Side-chain preferences of a minibinder against inosine-5'-monophosphate dehydrogenase

A helical arginine stood out in the binding site on inosine-5'-monophosphate dehydrogenase from Methanomassiliicoccales, meeting a leucine, a tyrosine and an aspartate of the 65-residue starting binder. All structures and binding effects described here were computed, and none was measured.

Target sequence: MMERHIARKKVKDIMTKDVITVTPKTDLKTLKELFEKHDFNSFPVVDKGKVVGVVSKLDLLKAFSAGINVSLGRFLKLYSNDISDIMHTATIFVSPEDDVAKAADYMVEFKLRSMPVMEGGQLRGMVSRKDIIGCLMIE

Starting binder: SSALAKLARKIVEMLDDGKSQDQVEAFVRKRMGKILKKSDNKPLYRIIQKLLLQYVEDYYDGDDQ

Backbone model:
Amino acid sequence: MMERHIARKKVKDIMTKDVITVTPKTDLKTLKELFEKHDFNSFPVVDKGKVVGVVSKLDLLKAFSAGINVSLGRFLKLYSNDISDIMHTATIFVSPEDDVAKAADYMVEFKLRSMPVMEGGQLRGMVSRKDIIGCLMIE
Amino acid sequence: SSALAKLARKIVEMLDDGKSQDQVEAFVRKRMGKILKKSDNKPLYRIIQKLLLQYVEDYYDGDDQ
Repeated sequence: MMERHIARKKVKDIMTKDVITVTPKTDLKTLKELFEKHDFNSFPVVDKGKVVGVVSKLDLLKAFSAGINVSLGRFLKLYSNDISDIMHTATIFVSPEDDVAKAADYMVEFKLRSMPVMEGGQLRGMVSRKDIIGCLMIE
Repeated sequence: SSALAKLARKIVEMLDDGKSQDQVEAFVRKRMGKILKKSDNKPLYRIIQKLLLQYVEDYYDGDDQ
């Protein structure tokens, strides 16, 4: 009974529709400011009108915490000053008409915390693990 | 409300209460075990269990905002 509610939910029912996008050339300072200003854990990365990746707060944290490995962290900081060096290449996405269960399965299988939602080559939104858990909670 | 909805809300409550990672994960596994035993869609609930455990793990890694 309860599982039928999840099985009937579509990605479009839970996704974030008004997404902010960034580019591979967006610098890390600007990315930090976007995370501070907005309550999102990730942004889709768009290059030449195409989604090419996703970048998260964790990706940004890892870039700055590379100082634990001092010599490597120093070189990464010197040469890693935009999103292209920290983003995850987006090859996994869902459509608005996909079941939420499919999005959940992809998140588990590919260890993703969010995914672009695509329709006809166009970015329609982002769906996150937090979106799915929120859906579970409201029954 | 459903058993899964109650579980999801309880997880958030336990995290806010400062329970240890081991405590929360054990609770998730125990309650999902009961749900799985009664479920007619075990593959779906196995996916949900893994998703919930990933959520908990990320919380204690400092990723959950």

Binder helix 1 lay against target L136, M137 and E139. Helix 3 crossed the helical target surface bearing A104, V108, R129 and I133, and the binder's tail loop reached target R113.

Mutant 1. D64P replaced a tail aspartate that had no consistent target contact. Swapped into the starting design, the mutation boosted predicted binding and was carried forward. The proline rested against target K57, L58 and L61, and its backbone hydrogen-bonded to target R113. Its nonpolar ring probably suited the leucine patch and may have stiffened the tail.

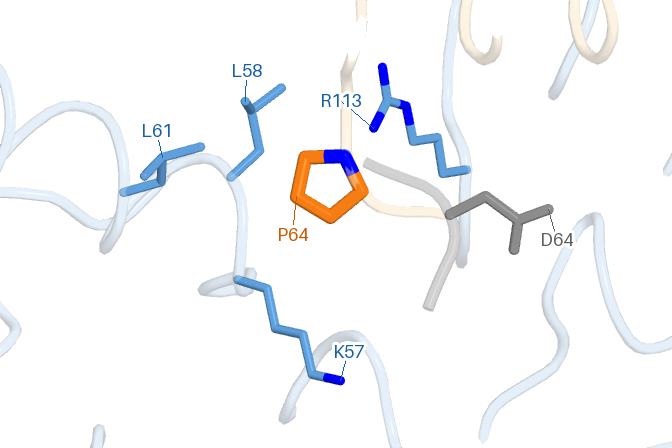
D64P is shown near target K57, L58, L61 and R113, with the old side chain gray, the new one orange and target residues blue. Dashes in these pictures mark polar contacts in a single prediction; the text goes by what most predictions agree on, which may be fewer bonds.

Mutant 2. Q54D changed a helix 3 glutamine that touched target V108 and hydrogen-bonded to its backbone. Carrying Q54D, the binder was predicted to attach about as firmly as the running best, so Q54 stayed. A new salt bridge to target K111 may have offset the lost contacts.

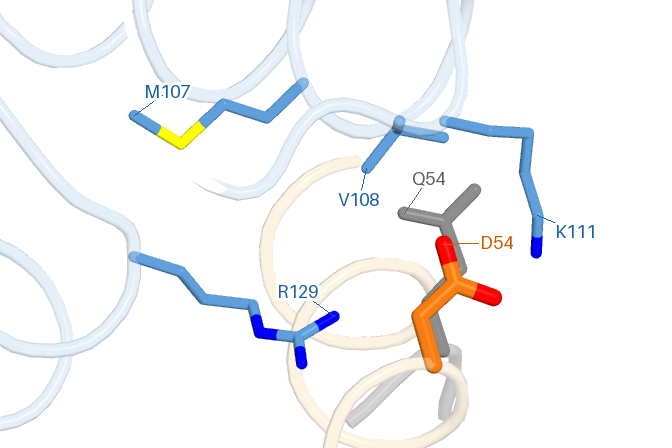
Q54D is shown with target M107, V108, K111 and R129.

Mutant 3. K50Q replaced a helix 3 lysine lying against target V108. Predicted binding by this mutant trailed that of the running best. Glutamine still touched V108, so the contacts did not explain the decline, although the lost positive charge may have mattered.

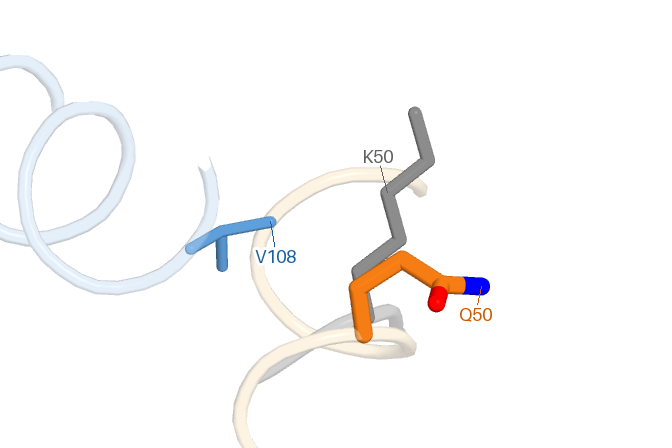
K50Q is shown beside target V108.

Mutant 4. L51A shortened a helix 3 leucine seated among target M107, V108, R129 and I132. The computed affinity fell far below that of the running best. The mutant could not be placed reliably on the target, possibly because alanine left this largely hydrophobic pocket unfilled.

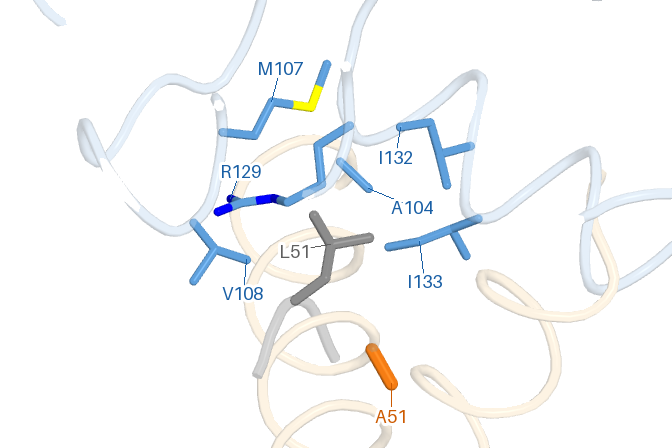
L51A is overlaid on the earlier design's pose, with target M107, V108, R129 and I132.

Mutant 5. I47Y put an aromatic ring in helix 3, where isoleucine had touched target A104 and D105. With I47Y in place, the binder was predicted to underperform the running best by a wide margin. No dependable binding arrangement emerged. Tyrosine was perhaps too bulky to fit against the target helix.

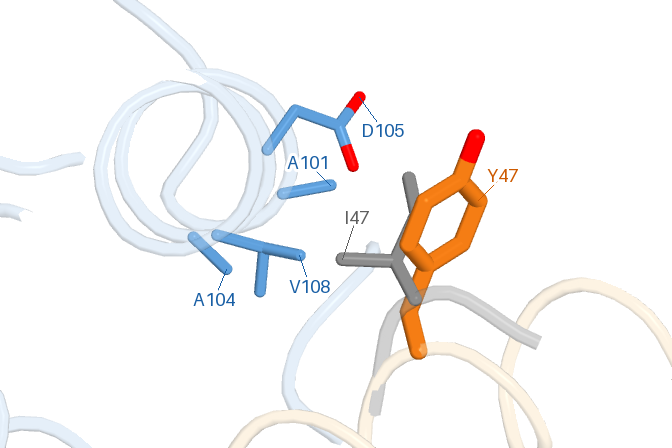
I47Y is shown with target A101, A104, D105 and V108.

Mutant 6. P43R replaced a helix 3 proline that lacked a lasting target contact. When binding was computed, the mutant bound about as strongly as the running best, and it was not retained. Arginine formed a salt bridge with target D105, but ion pairs exposed to water often add little, which may have applied here.

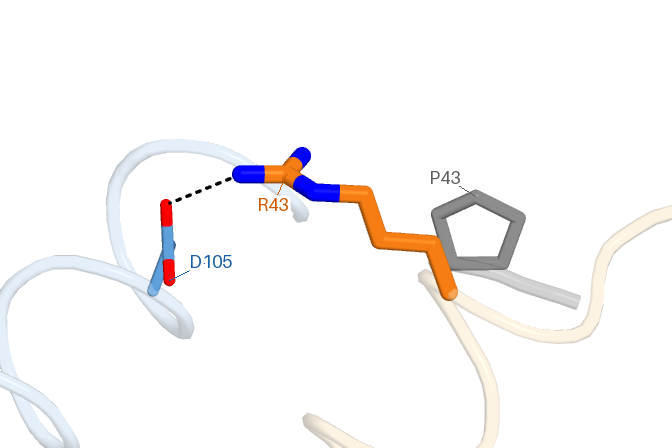
P43R is shown beside target D105.

Mutant 7. Q65R changed the binder's last residue, which hydrogen-bonded to target R129 and, through its backbone, to target N41. Introduced into the running best, the mutation impaired predicted binding. Arginine only grazed target K130, both bonds disappeared, and binder P64 lost its bond to target R113. Repulsion from this basic patch was a plausible cause.

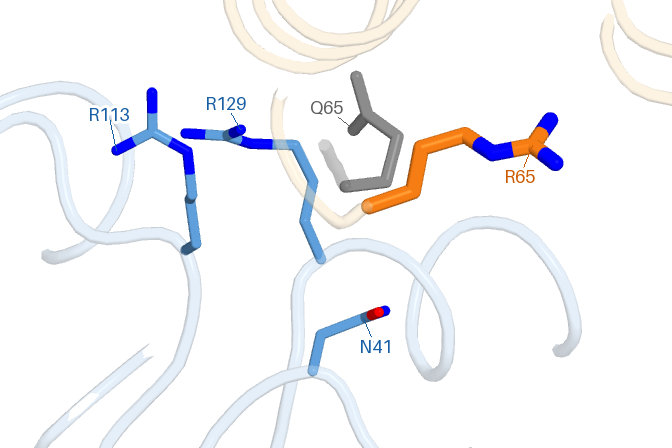
Q65R is shown with target N41, R113 and R129.

Mutant 8. A5L enlarged a helix 1 alanine that sat against target E139. Carrying A5L, the binder was expected to attach far less firmly than the running best. Its position on the target was uncertain, but leucine may have prevented helix 1 from approaching closely.

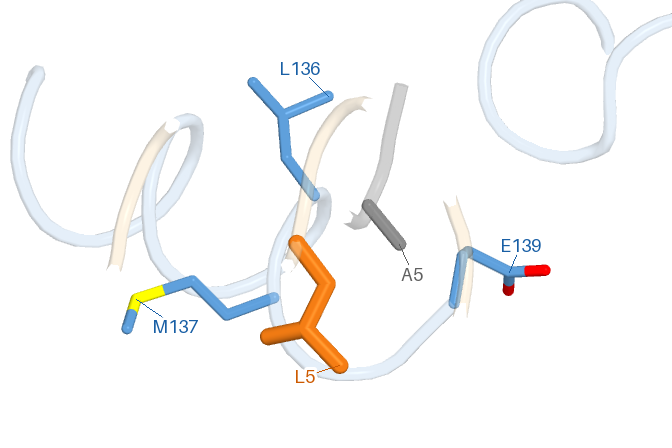
A5L is shown with target L136, M137 and E139.

Mutant 9. A5Q placed a polar side chain at the same position, next to target E139. Modelled binding by this mutant lagged far behind that of the running best. Glutamine touched target M137 and E139 and hydrogen-bonded to the target backbone at M137 and I138, but binder A8 lost contact with M137. Together with A5L, this suggested a size limit that added hydrogen bonds could not overcome.

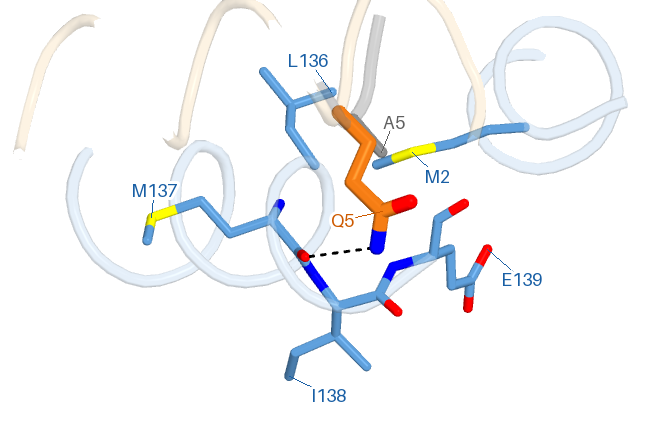
A5Q is shown with target L136, M137, I138 and E139.

Mutant 10. Q54I put a branched, nonpolar residue in place of the glutamine bonded to the backbone of target V108. The predicted affinity conferred by Q54I was far below that of the running best. Isoleucine touched target V108 and R129, while binder D58 ceased to lie against target R113. Because aspartate had given up the same hydrogen bond without penalty, lost polarity was the likelier cause.

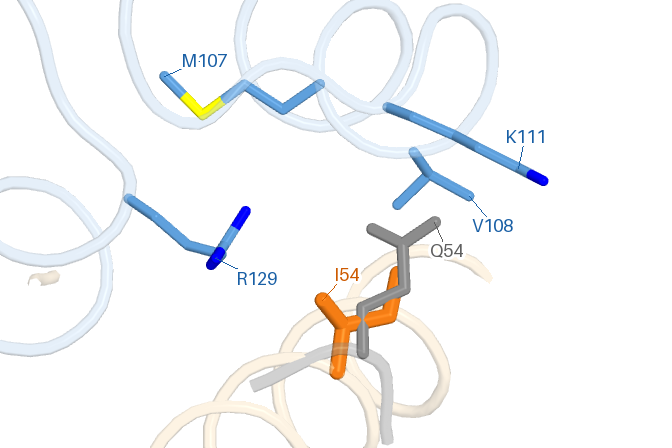
Q54I is shown with target M107, V108, K111 and R129.

Mutant 11. L51V trimmed the leucine held by target M107, V108, R129 and I132. With L51V in place, the modelled binder greatly underperformed the running best. Valine reached only target A104 and R129, and binder Q54, Y55 and P64 also lost interactions. Like alanine, it was apparently too short for the pocket despite being nonpolar.

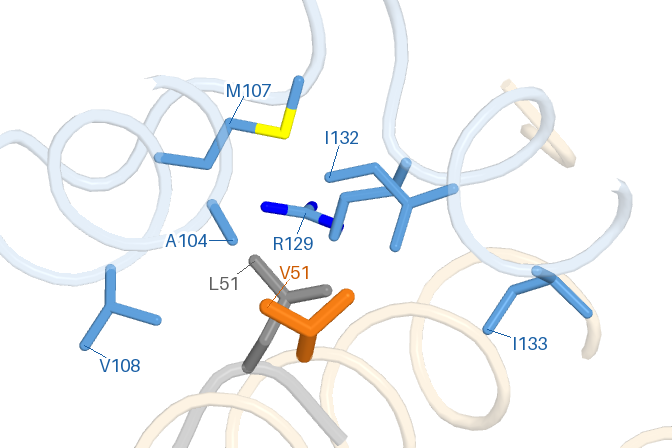
L51V is shown with target A104, M107, V108, R129 and I132.

Mutant 12. Q54M substituted a flexible, nonpolar chain for the glutamine at target V108. When assessed for binding, the mutant was predicted to bind far less strongly than the running best. Methionine touched target V108, K111 and R129, but binder Y55 lost contact with R129, and the tail lost contacts with target R113. As with isoleucine, a hydrophobic residue here seemed to disturb interactions farther along the binder.

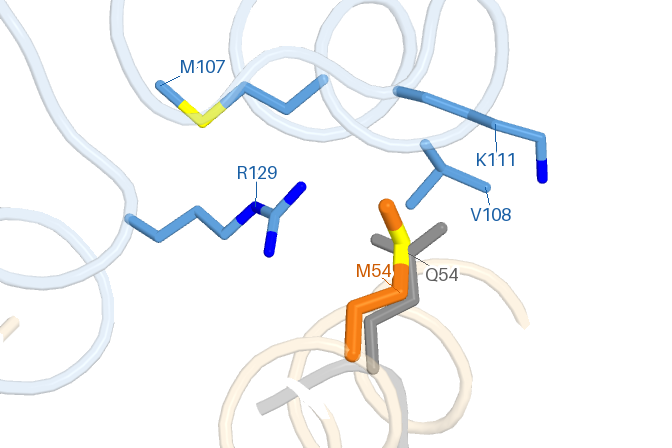
Q54M is shown with target M107, V108, K111 and R129.

Mutant 13. D63I replaced a tail aspartate that touched target L58 and formed a salt bridge with target R113. Swapped into the running best, the mutation improved predicted binding and was carried forward alongside D64P. Isoleucine lay against both target residues, although the salt bridge and the backbone bond from binder P64 were lost. Nonpolar contact with the leucine and the arginine's hydrocarbon stem probably outweighed those losses.

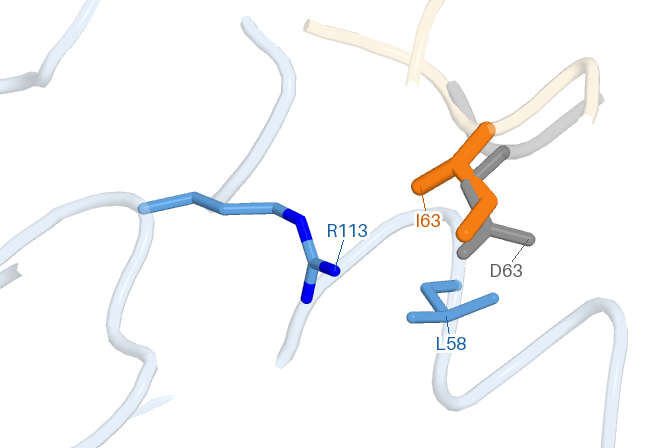
D63I is shown with target L58 and R113.

Mutant 14. P64E replaced the tail proline, which now rested on target K57 and L61. Carrying P64E, the binder was predicted to attach much less firmly than the running best. Glutamate left both residues and hydrogen-bonded to target N41. Like the original aspartate, it seemed a poor substitute for a rigid, nonpolar ring.

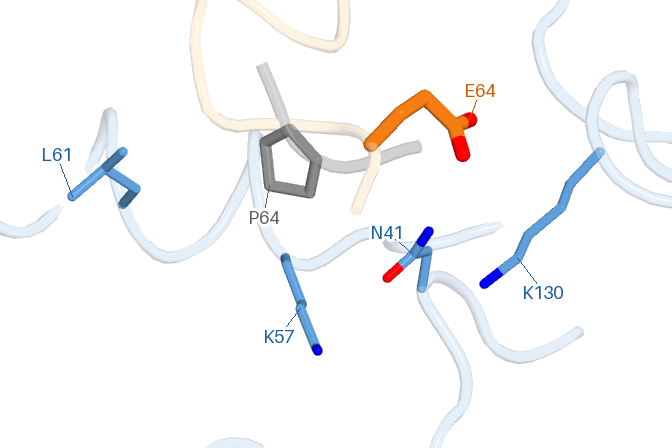
P64E is shown with target N41, K57, L61 and K130.

Mutant 15. I47K introduced a positive charge where isoleucine met target A104 and D105. Computed binding by this mutant fell far short of that of the running best. Lysine formed a salt bridge with D105 but no longer covered A104, and binder A5 and L52 lost contact with target E139 and I133, respectively. Taken with I47Y, this pointed to a need for a compact hydrophobic residue.

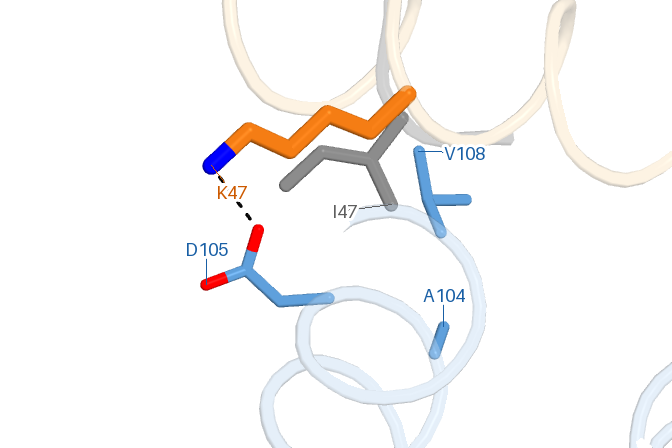
I47K is shown with target A104, D105 and V108.

Mutant 16. Q54D was repeated with D63I present, in a design where the glutamine only brushed target M107, V108, K111 and R129. The predicted affinity roughly equalled that of the running best, and Q54 again stayed. Aspartate skimmed target V108 and R129, suggesting that either polar residue was tolerated without close contact.

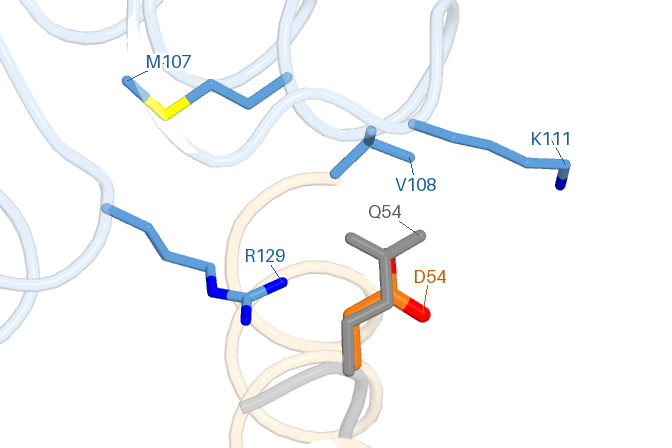
Q54D is shown among target M107, V108, K111 and R129.

Mutant 17. I48L altered the branching of a helix 3 residue touching target L136. With I48L in place, the binder was predicted to roughly match the running best, which remained unchanged. Leucine kept the L136 contact, apparently serving equally well, although binder A5 lost contact with target E139.

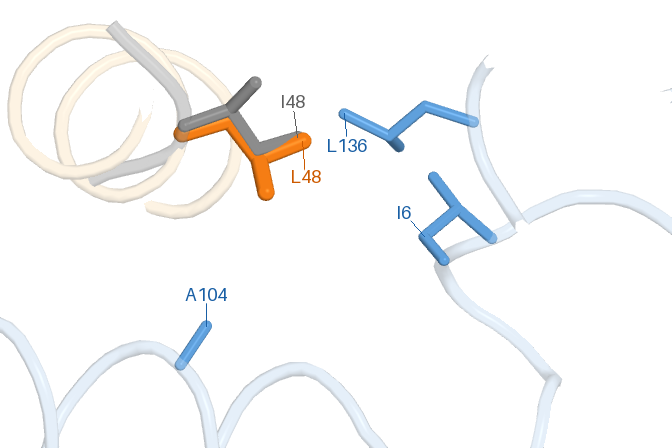
I48L is shown with target I6, A104 and L136.

The best design overall carried D63I and D64P. Its interface was modelled with confidence, and its predicted binding was far better than that of the starting design.

Final binder: SSALAKLARKIVEMLDDGKSQDQVEAFVRKRMGKILKKSDNKPLYRIIQKLLLQYVEDYYDGIPQ

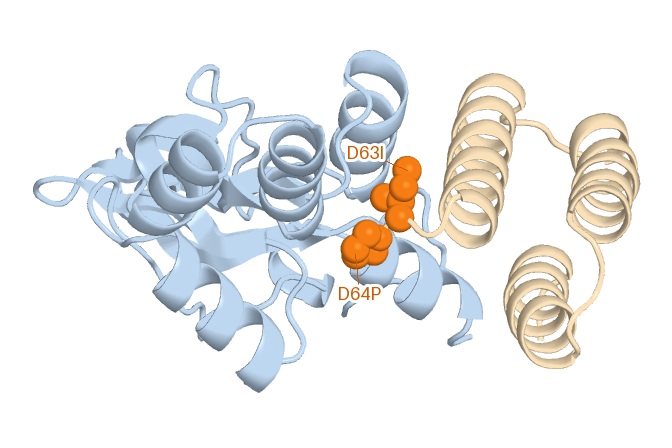
The final complex is shown with the target pale blue, the binder pale orange and the mutated side chains, I63 and P64, as orange spheres.

The predictions favored a closely fitted aliphatic core on binder helix 3, with L51 filling the pocket formed by target M107, V108, R129 and I132, and I47 covering target A104. Nearby on the binder, they preferred lysine to glutamine at position 50, and accepted isoleucine or leucine at 48 and glutamine or aspartate at 54. Helix 1 fared best with a small alanine at position 5. In the tail, they favored nonpolar I63 and P64 against target L58 and L61, followed by a neutral, hydrogen-bonding Q65.

The predictions argued against shortening binder residue 51, enlarging residue 5, or placing an aromatic or charged side chain at 47, a hydrophobic one at 54, an acidic one at 64 or arginine at 65. New salt bridges brought no predicted gain, whereas both improvements placed nonpolar side chains against the target's leucine patch.